The starting design is a helical minibinder of 88 residues that rests its first and third helices against a GCN5 family acetyltransferase from Pseudoalteromonas. All structures here come from modelling, and the effects on binding are predictions drawn from those modelled interfaces, with nothing measured.

Target sequence, possibly one domain of the protein: MYSIKQGELKDIAIIEAQIPEFSSPKKLVDIRERLAQSHFLLLISFYHDEPIGYKLGYALSDDIFYSWLGAVLPAHRGHGLAQKMLNAQEAWVKQHHYQRIQVKTMNRFRAMLSMLIKNNYHIIDIEKAISSLDVKIRFEKALEYK

Starting binder: MDEDEFSDEIMELVVKNYENVIRFAEEGKSKEFKENVKELLKDKDEDMQLVILQILYVIAYKMYKETDDPELKKQFKKLKKIVEALMQ

The predicted pose of the binder on its target:
């Protein structure tokens, strides 16, 4: 049975070590440096007691939360975990009074692109390297408060 | 497989639409731009149509902001407004 909870940065290393696409797992020191003194949220997906996915974001400003990193182990994809972690992240971000969530991804990550569009994220910027066909796409969702 | 095809389509759209937005603006052909956009949307599902329109909007707006030439700036604004109208 799957569950989603806040977790520890070391769980990221455990998960990334099991993803074949990741030839150089991020070092915890580099993650801590990027997070610096920002407020952050780390969600971990568990299968029983085993960490098998994560979603990490941090405050870009007082008003903007940035969804930075995430992954689900290949064997556990197709069970709606990315959507469930997105929902949990949005709920946490609203609870902590941010106005917007931003996400940057690349055109080659179709599942992420599709999920963001279906969840009402809007493209707000496109960063194209002149000498490359890779594009970085920045999405934003304005959070609604009642 | 479907993920790779979707990603390649997005890549192609971004590259080609930078070129098209610039060309249509430089030539002052906003009517032809509108027809070009309608053709891009043909046979696409709702998600892809929204992606196409958002990409075009961002490109036109970015070019509008970055261009110093007043006439070209006016043309990019026209293209941006055409995309906005199609989003309704």
């Amino acid at each position: 049975m799957y569950s989603i909870k806040q977790g520890e940065l070391k769980d990221i290393a455990i998960i990334e070590a099991q993803i074949p696409e990741f030839s150089s797992p991020k070092k915890l020191v580099d993650i801590r440096e990027r997070l610096a003194q920002s407020h952050f949220l780390l969600l971990i997906s568990f299968y029983h007691d085993e960490p098998i996915g994560y979603k990490l974001g941090y405050a870009l400003s007082d008003d903007i939360f940035y969804s930075w990193l995430g992954a689900v182990l290949p064997a556990h994809r197709g069970h709606g975990l990315a959507q469930k972690m997105l929902n949990a992240q949005e709920a946490w971000v609203k609870q902590h009074h941010y106005q917007r969530i931003q996400v940057k991804t690349m055109n080659r990550f179709r599942a992420m692109l599709s999920m963001l569009i279906k969840n009402n994220y809007h493209i707000i910027d496109i960063e194209k390297a002149i000498s490359s066909l890779d594009v970085k796409i920045r999405f934003e969702k304005a959070l609604e408060y009642k | 497989m479907d993920e790779d095809e979707f990603s390649d389509e997005i890549m192609e759209l971004v590259v080609k639409n930078y070129e098209n937005v610039i060309r249509f603006a430089e030539e002052g052909k906003s009517k032809e731009f509108k027809e070009n956009v309608k053709e891009l949307l043909k046979d696409k599902d709702e998600d892809m149509q929204l992606v196409i329109l958002q990409i075009l909007y961002v490109i036109a707006y970015k070019m509008y902001k970055e261009t110093d030439d007043p006439e070209l700036k006016k043309q990019f604004k026209k293209l941006k407004k055409i995309v906005e109208a199609l989003m309704q």

Binder helix 1 runs from the target's Arg110 and Leu113, where Phe6 sits, past Ile126, which meets Val14, to Lys128, which meets Tyr18. Helix 3 follows a target strand spanning His122 to Glu127, with binder Gln54, Val58 and Lys62 spaced along it. This is the first working design, and each candidate is built on, and compared with, the working design of the moment.

The first candidate, E3Q/K62Y, comes out behind in the prediction. Binder Glu3 lay against target Arg110, while Lys62 made a salt bridge to target Asp125 and a hydrogen bond to the Ile126 backbone. With both charges removed, the model cannot place the binder reliably. Lost charge pairing is a plausible cause, though either substitution could be responsible.

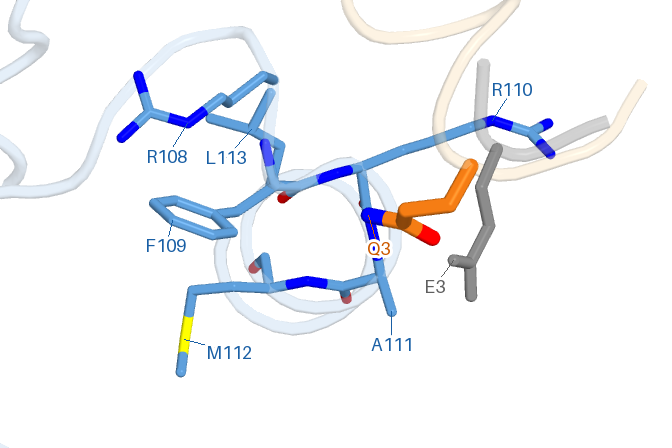
E3Q near target Arg110 and Leu113, overlaid on the earlier pose, with the old side chain gray, the new one orange and target residues blue. Each close-up shows one of several predicted models, with close polar atoms joined by dashes; the text goes by what most predictions agree on, which may be fewer bonds.

Q54L is disfavored by the calculation. Gln54, on helix 3, rests against target His122 and Ile123 and hydrogen-bonds to the Ile123 backbone. Leucine is similar in size but its side chain cannot make that bond, which may be why no dependable pose emerges.

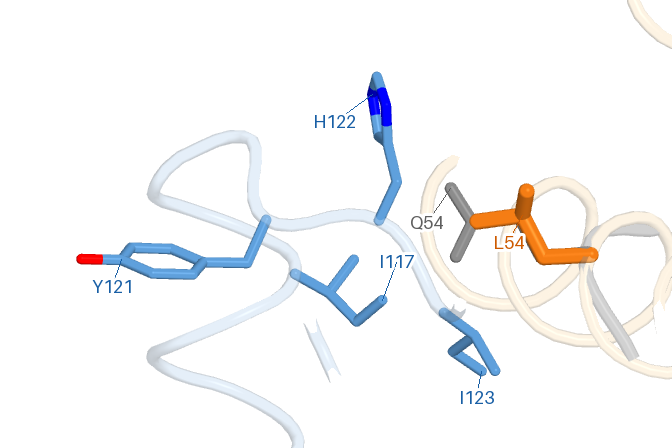
Q54L overlaid on the earlier pose, beside target His122 and Ile123.

E3D/K62R leaves the prediction essentially level. The shorter Asp3 gives up target Arg110 for a hydrogen bond to Ser114 and a salt bridge to Lys118. Binder Arg62 keeps the bridge to target Asp125 but loses the backbone bond to Ile126. Gains and losses may cancel, and the working design stays as it is.

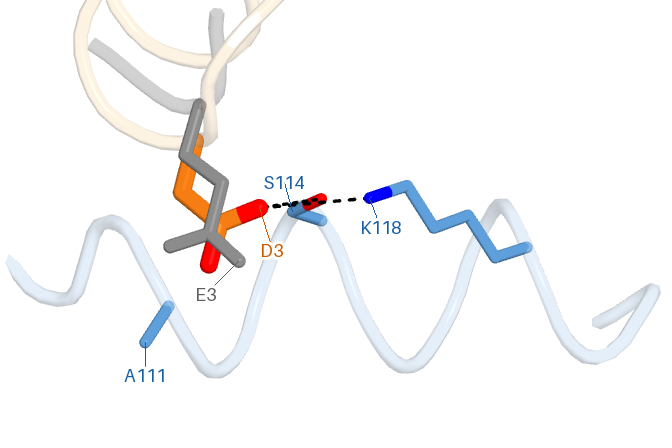
E3D with target Ser114 and Lys118, the old binder overlaid on the new pose.

D2E/Y18D/K62V is computed to be unfavorable, and its placement is uncertain. Binder Asp2 had a backbone hydrogen bond with target Arg110, Tyr18 leaned on Lys128, and Lys62 paired with Asp125. Losing a ring and a positive charge looks more disruptive than lengthening an acid, but the effects cannot be separated.

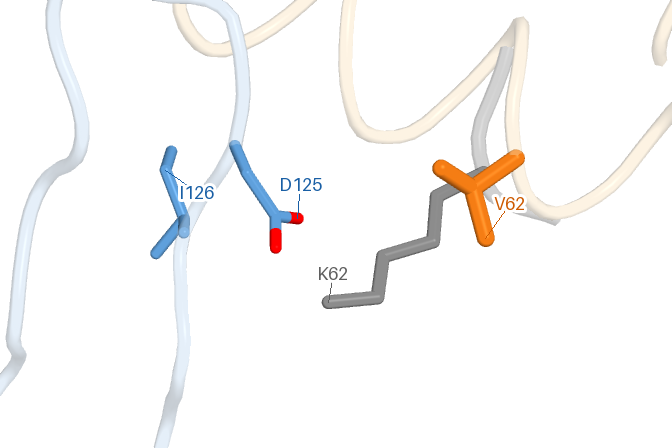
K62V overlaid on the earlier pose, next to target Asp125 and Ile126.

Q54M falls far behind in the prediction, again without a settled pose. Methionine is flexible enough to approximate glutamine's shape, yet like leucine it lacks the amide. Taken together, these substitutions suggest that the exposed backbone of target Ile123 needs a polar partner.

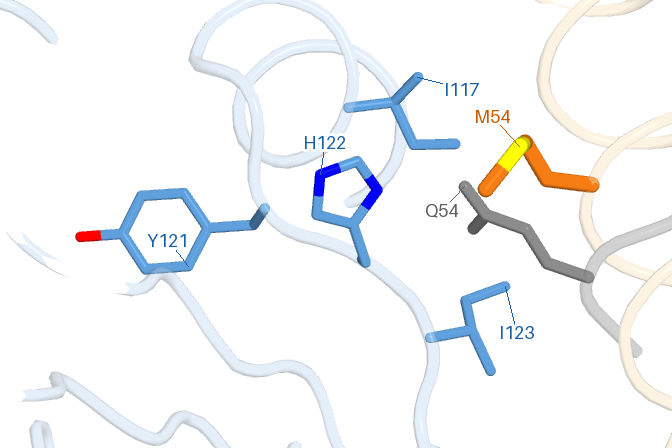
Q54M with target Ile117, His122 and Ile123.

The calculation favors E3D/V14I, which becomes the working design. Binder Asp3 now touches target Ala111 and hydrogen-bonds to Ser114, and Ile14 keeps the contact with target Ile126 while offering more hydrophobic surface. Binder Asp8 also gains a salt bridge to target Arg110. Because E3D appeared earlier in a neutral pair, V14I is a tempting explanation, but it is never tested alone.

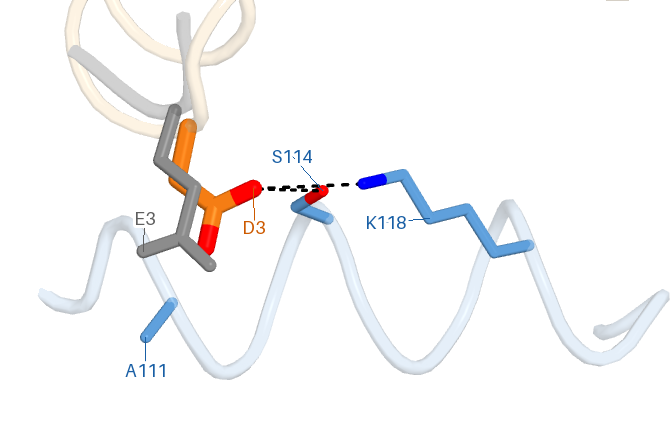
E3D with target Ala111, Ser114 and Lys118, the old binder overlaid on the new pose.

F6N/S7Y comes out behind in the prediction. In the working design, Phe6 covers target Ser114 and Ile117, whereas the small, polar Asn6 only grazes Lys118. Tyr7 retains serine's hydrogen bond to the target Asn107 backbone and spreads over Asn107, Arg110 and Leu113. However, binder Asp4 loses its salt bridge to Arg110, and Ile55 leaves target Ile126. The new ring apparently cannot make up for these losses.

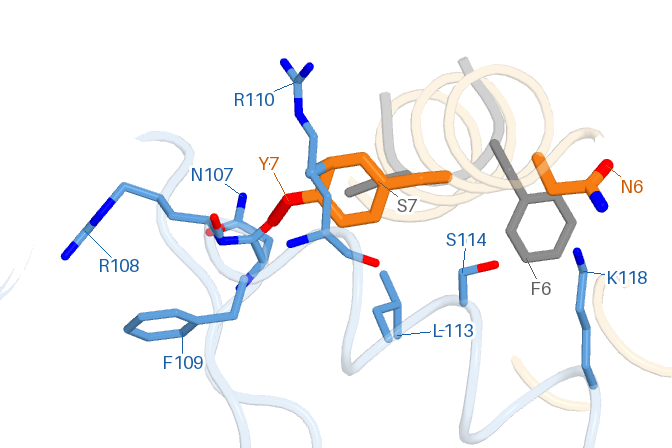
F6N and S7Y among target Asn107, Arg110, Leu113, Ser114 and Lys118.

Y18A is computed to be unfavorable. Tyr18 lies against target Lys128, whose long aliphatic stem suits an aromatic ring, and alanine is too short to keep any lasting contact. Binder Val58 also slips off target Ile123. Some contacts appear elsewhere, including Ile10 on target Ile117, but they seem not to replace the ring.

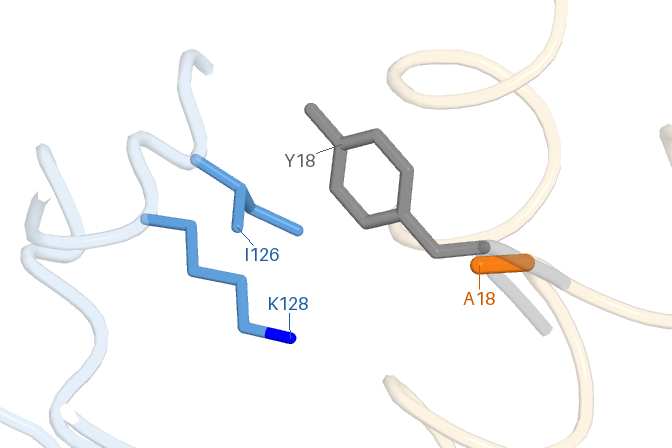
Y18A facing target Ile126 and Lys128.

K62R on its own comes out ahead in the prediction and is carried forward. In the working design, Lys62 pairs only with target Asp125. Arginine's longer reach and broad guanidinium group let it bridge both Asp125 and Glu127, and it also hydrogen-bonds to the Ile126 backbone. On helix 1, Ile10 settles against target Leu113 and Ile117. The earlier candidate containing Arg62 lacked the Glu127 contact, so the benefit may depend on the surrounding pose.

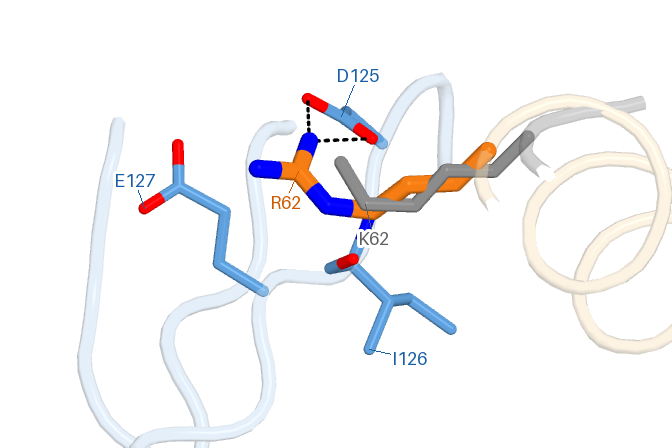
K62R alongside target Asp125, Ile126 and Glu127.

The calculation disfavors D4E/R62K, although both charges are conserved. Binder Asp4 held target Arg110 through a salt bridge and a backbone hydrogen bond, while Glu4 merely rests against it. Lys62 keeps target Asp125 but lets go of Glu127 and the Ile126 backbone bond. The reach and shape of a charged side chain appear to matter along with its sign.

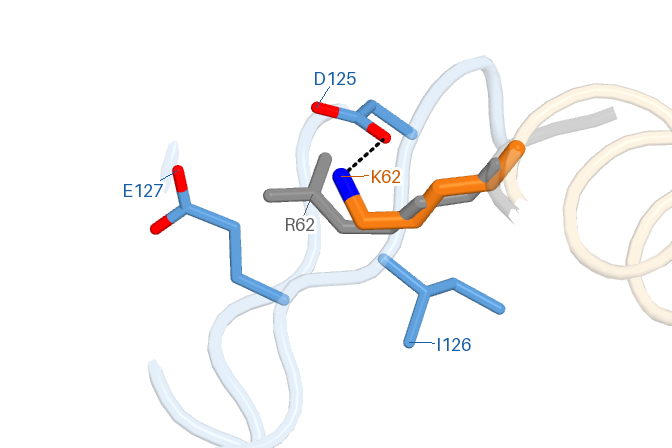
R62K alongside target Asp125, Ile126 and Glu127.

I14L/Y18W/R62F is computed to be strongly unfavorable, and the model finds no convincing arrangement. Ile14 sat against target Ile126 and Ile137, Tyr18 against Lys128, and Arg62 against Asp125 and Glu127. Putting phenylalanine opposite those acids is the most obvious mismatch, but this says little about Leu14 or Trp18 individually.

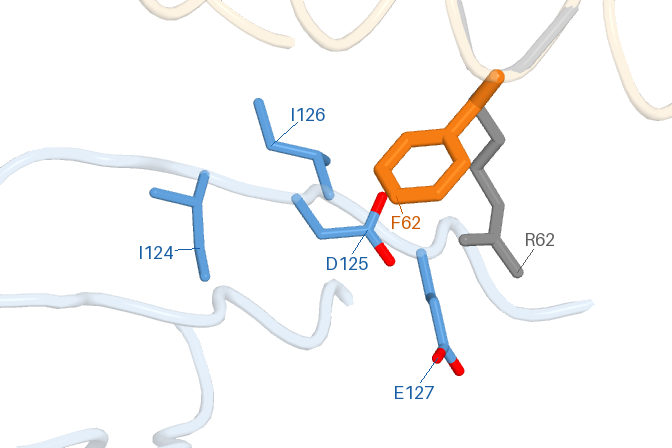
R62F overlaid on the earlier pose, by target Asp125, Ile126 and Glu127.

With D4F/V58Q, the design drops far behind in the prediction. Phenylalanine cannot reproduce Asp4's salt bridge to target Arg110. Val58 sits directly over the target strand from Ile123 to Ile126, where a longer, polar glutamine may not fit. No reliable pose is available to tell these explanations apart.

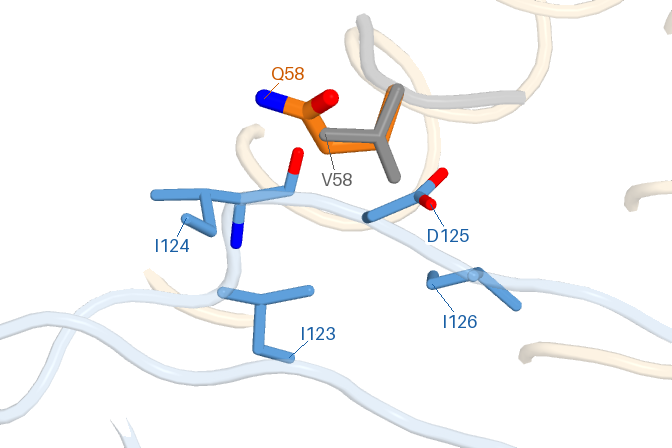
V58Q over the target strand from Ile123 to Ile126.

Y18F is disfavored by the calculation. Only a hydroxyl is removed, yet binder Phe18 loses target Lys128 and just brushes Ile126. No hydrogen bond from the tyrosine is evident, so the contacts leave open why that hydroxyl helps.

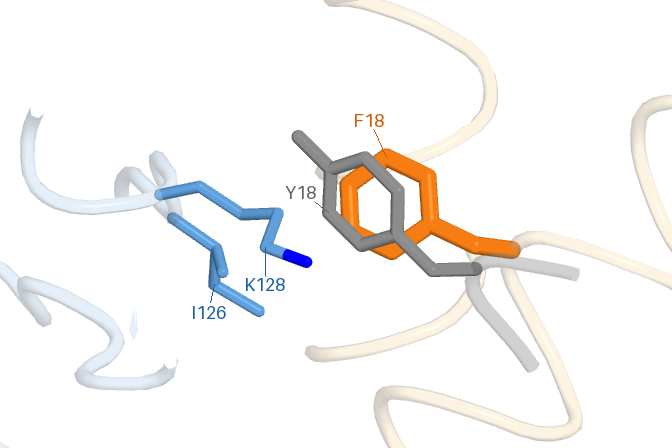
Y18F facing target Ile126 and Lys128.

The prediction puts D8A/R62S far behind. These substitutions remove salt bridges on both helices, from binder Asp8 to target Arg110 and from Arg62 to target Asp125 and Glu127. The binder no longer has a well-defined position, consistent with charge pairs helping to locate it.

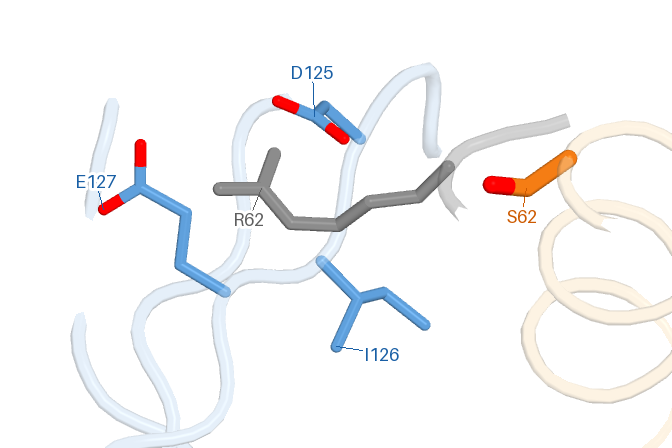
R62S near target Asp125, Ile126 and Glu127.

S7T/V58Y is also strongly disfavored by the calculation, with the docking left unresolved. Ser7 lay against target Arg110 and hydrogen-bonded to its backbone, a role threonine could in principle keep. Tyrosine is much bulkier than Val58, so crowding against the target strand is the likelier problem, though it is not isolated here.

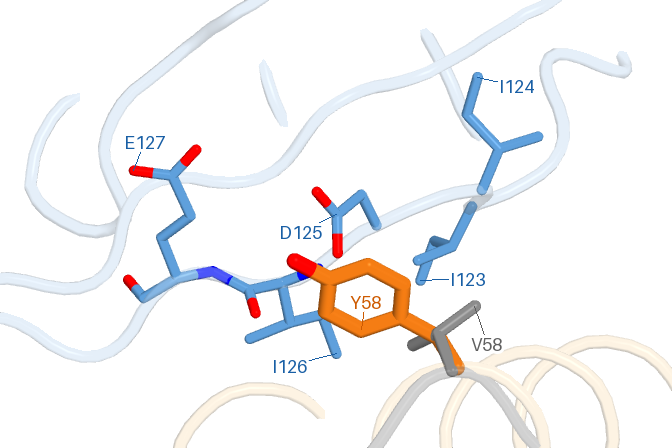
V58Y overlaid on the earlier pose, over target Ile123 to Glu127.

E26K/V58A comes out far ahead in the prediction and becomes the working design. Binder position 26, on helix 1, makes no persistent target contact as either residue. Ala58 still touches target Asp125 and Ile126 but gives up valine's contacts with Ile123 and Ile124, so added contact at this position does not explain the gain. A smaller side chain may let helix 3 seat more comfortably, which would fit the results with glutamine and tyrosine. An indirect effect of the charge reversal at 26 remains possible.

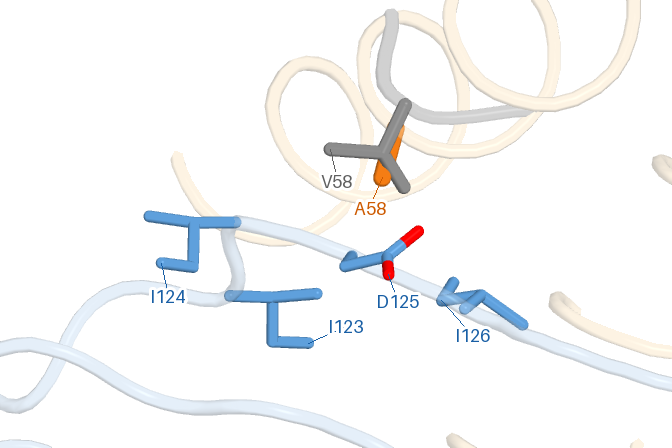
V58A over the target strand from Ile123 to Ile126.

D3T/D4A/Y18F is computed to be unfavorable. Binder Asp3, which in the working design touches target Ser114 and pairs with Lys118, becomes a threonine resting on Arg110. Ala4 loses the backbone hydrogen bond to Arg110 and hardly reaches it. Phe18 this time keeps tyrosine's contacts with target Ile126 and Lys128, which points toward the lost acids, although Y18F was disfavored alone too. Binder Ile10, Met11 and Ile59 each lose hydrophobic contact as well.

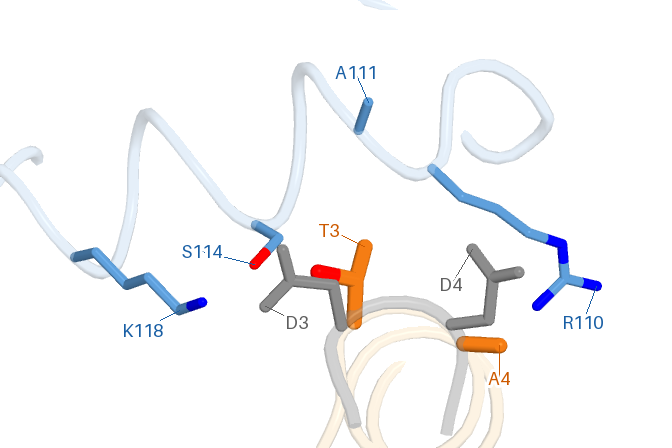
D3T and D4A near target Arg110, Ser114 and Lys118.

F6L/S7V/Y18W is favored by the calculation and is kept. Leu6 stays on target Ile117 while releasing Ser114. Val7 trades serine's hydrogen bond to the Arg110 backbone for a snug position among target Arg110, Leu113 and Ser114. Trp18 presents a larger ring to target Ile126 and Lys128. On helix 3, Arg62 regains its bond to the Ile126 backbone and Lys65 pairs with target Asp125, while Ile10, Met11 and Ile14 shed some packing on helix 1. A better hydrophobic fit is plausible, but the credit belongs to the set.

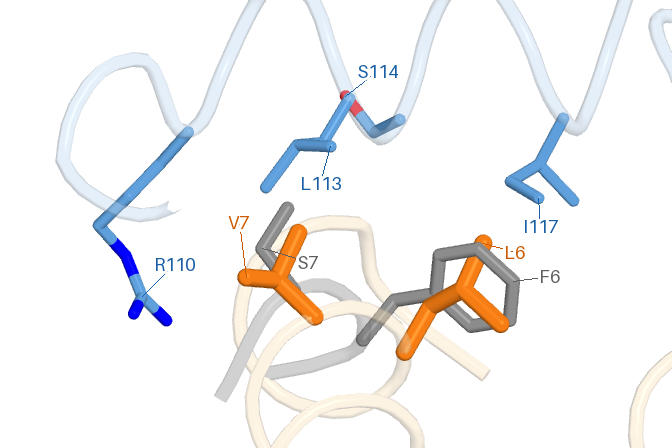
F6L and S7V against target Arg110, Leu113, Ser114 and Ile117.

That design, E3D/F6L/S7V/V14I/Y18W/E26K/V58A/K62R relative to the start, is the best overall. It comes out far ahead of the starting design in the prediction, and its interface is modelled with confidence.

Final binder: MDDDELVDEIMELIVKNWENVIRFAKEGKSKEFKENVKELLKDKDEDMQLVILQILYAIAYRMYKETDDPELKKQFKKLKKIVEALMQ

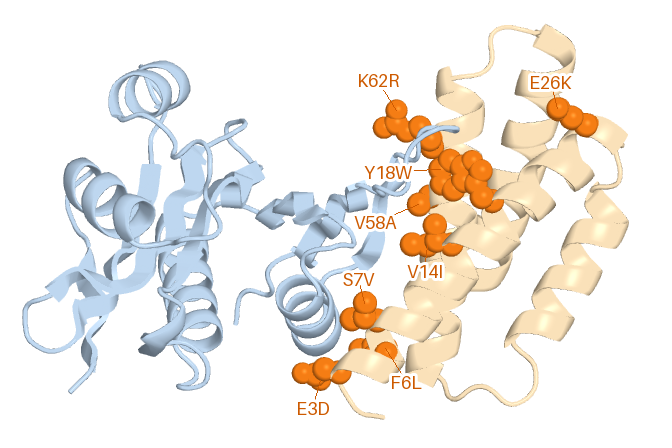
The final complex, with the target pale blue, the binder pale orange and the side chains that differ from the start as orange spheres.

Against this target, the predictions favor a hydrophobic stripe on helix 1 with charge pairs close by. Acids at binder positions 3, 4 and 8, all aspartate in the best design, meet target Lys118 and Arg110. Leu6, Val7 and Ile10 cover the target helix around Leu113 and Ile117, Met11 and Ile14 reach toward Val135 and Ile126, and a large aromatic at 18, tyrosine or tryptophan, lies on Lys128.

Along the target strand, the predictions favor glutamine at binder position 54 for the Ile123 backbone, a small residue at 58, and arginine at 62 for Asp125 and Glu127, supported by Lys65. They argue most directly against leucine or methionine at 54 and alanine or phenylalanine at 18. On evidence from combined substitutions only, they also discourage bulk at 58, an uncharged residue at 62, a small polar residue at 6, and removing the acids near the start of helix 1.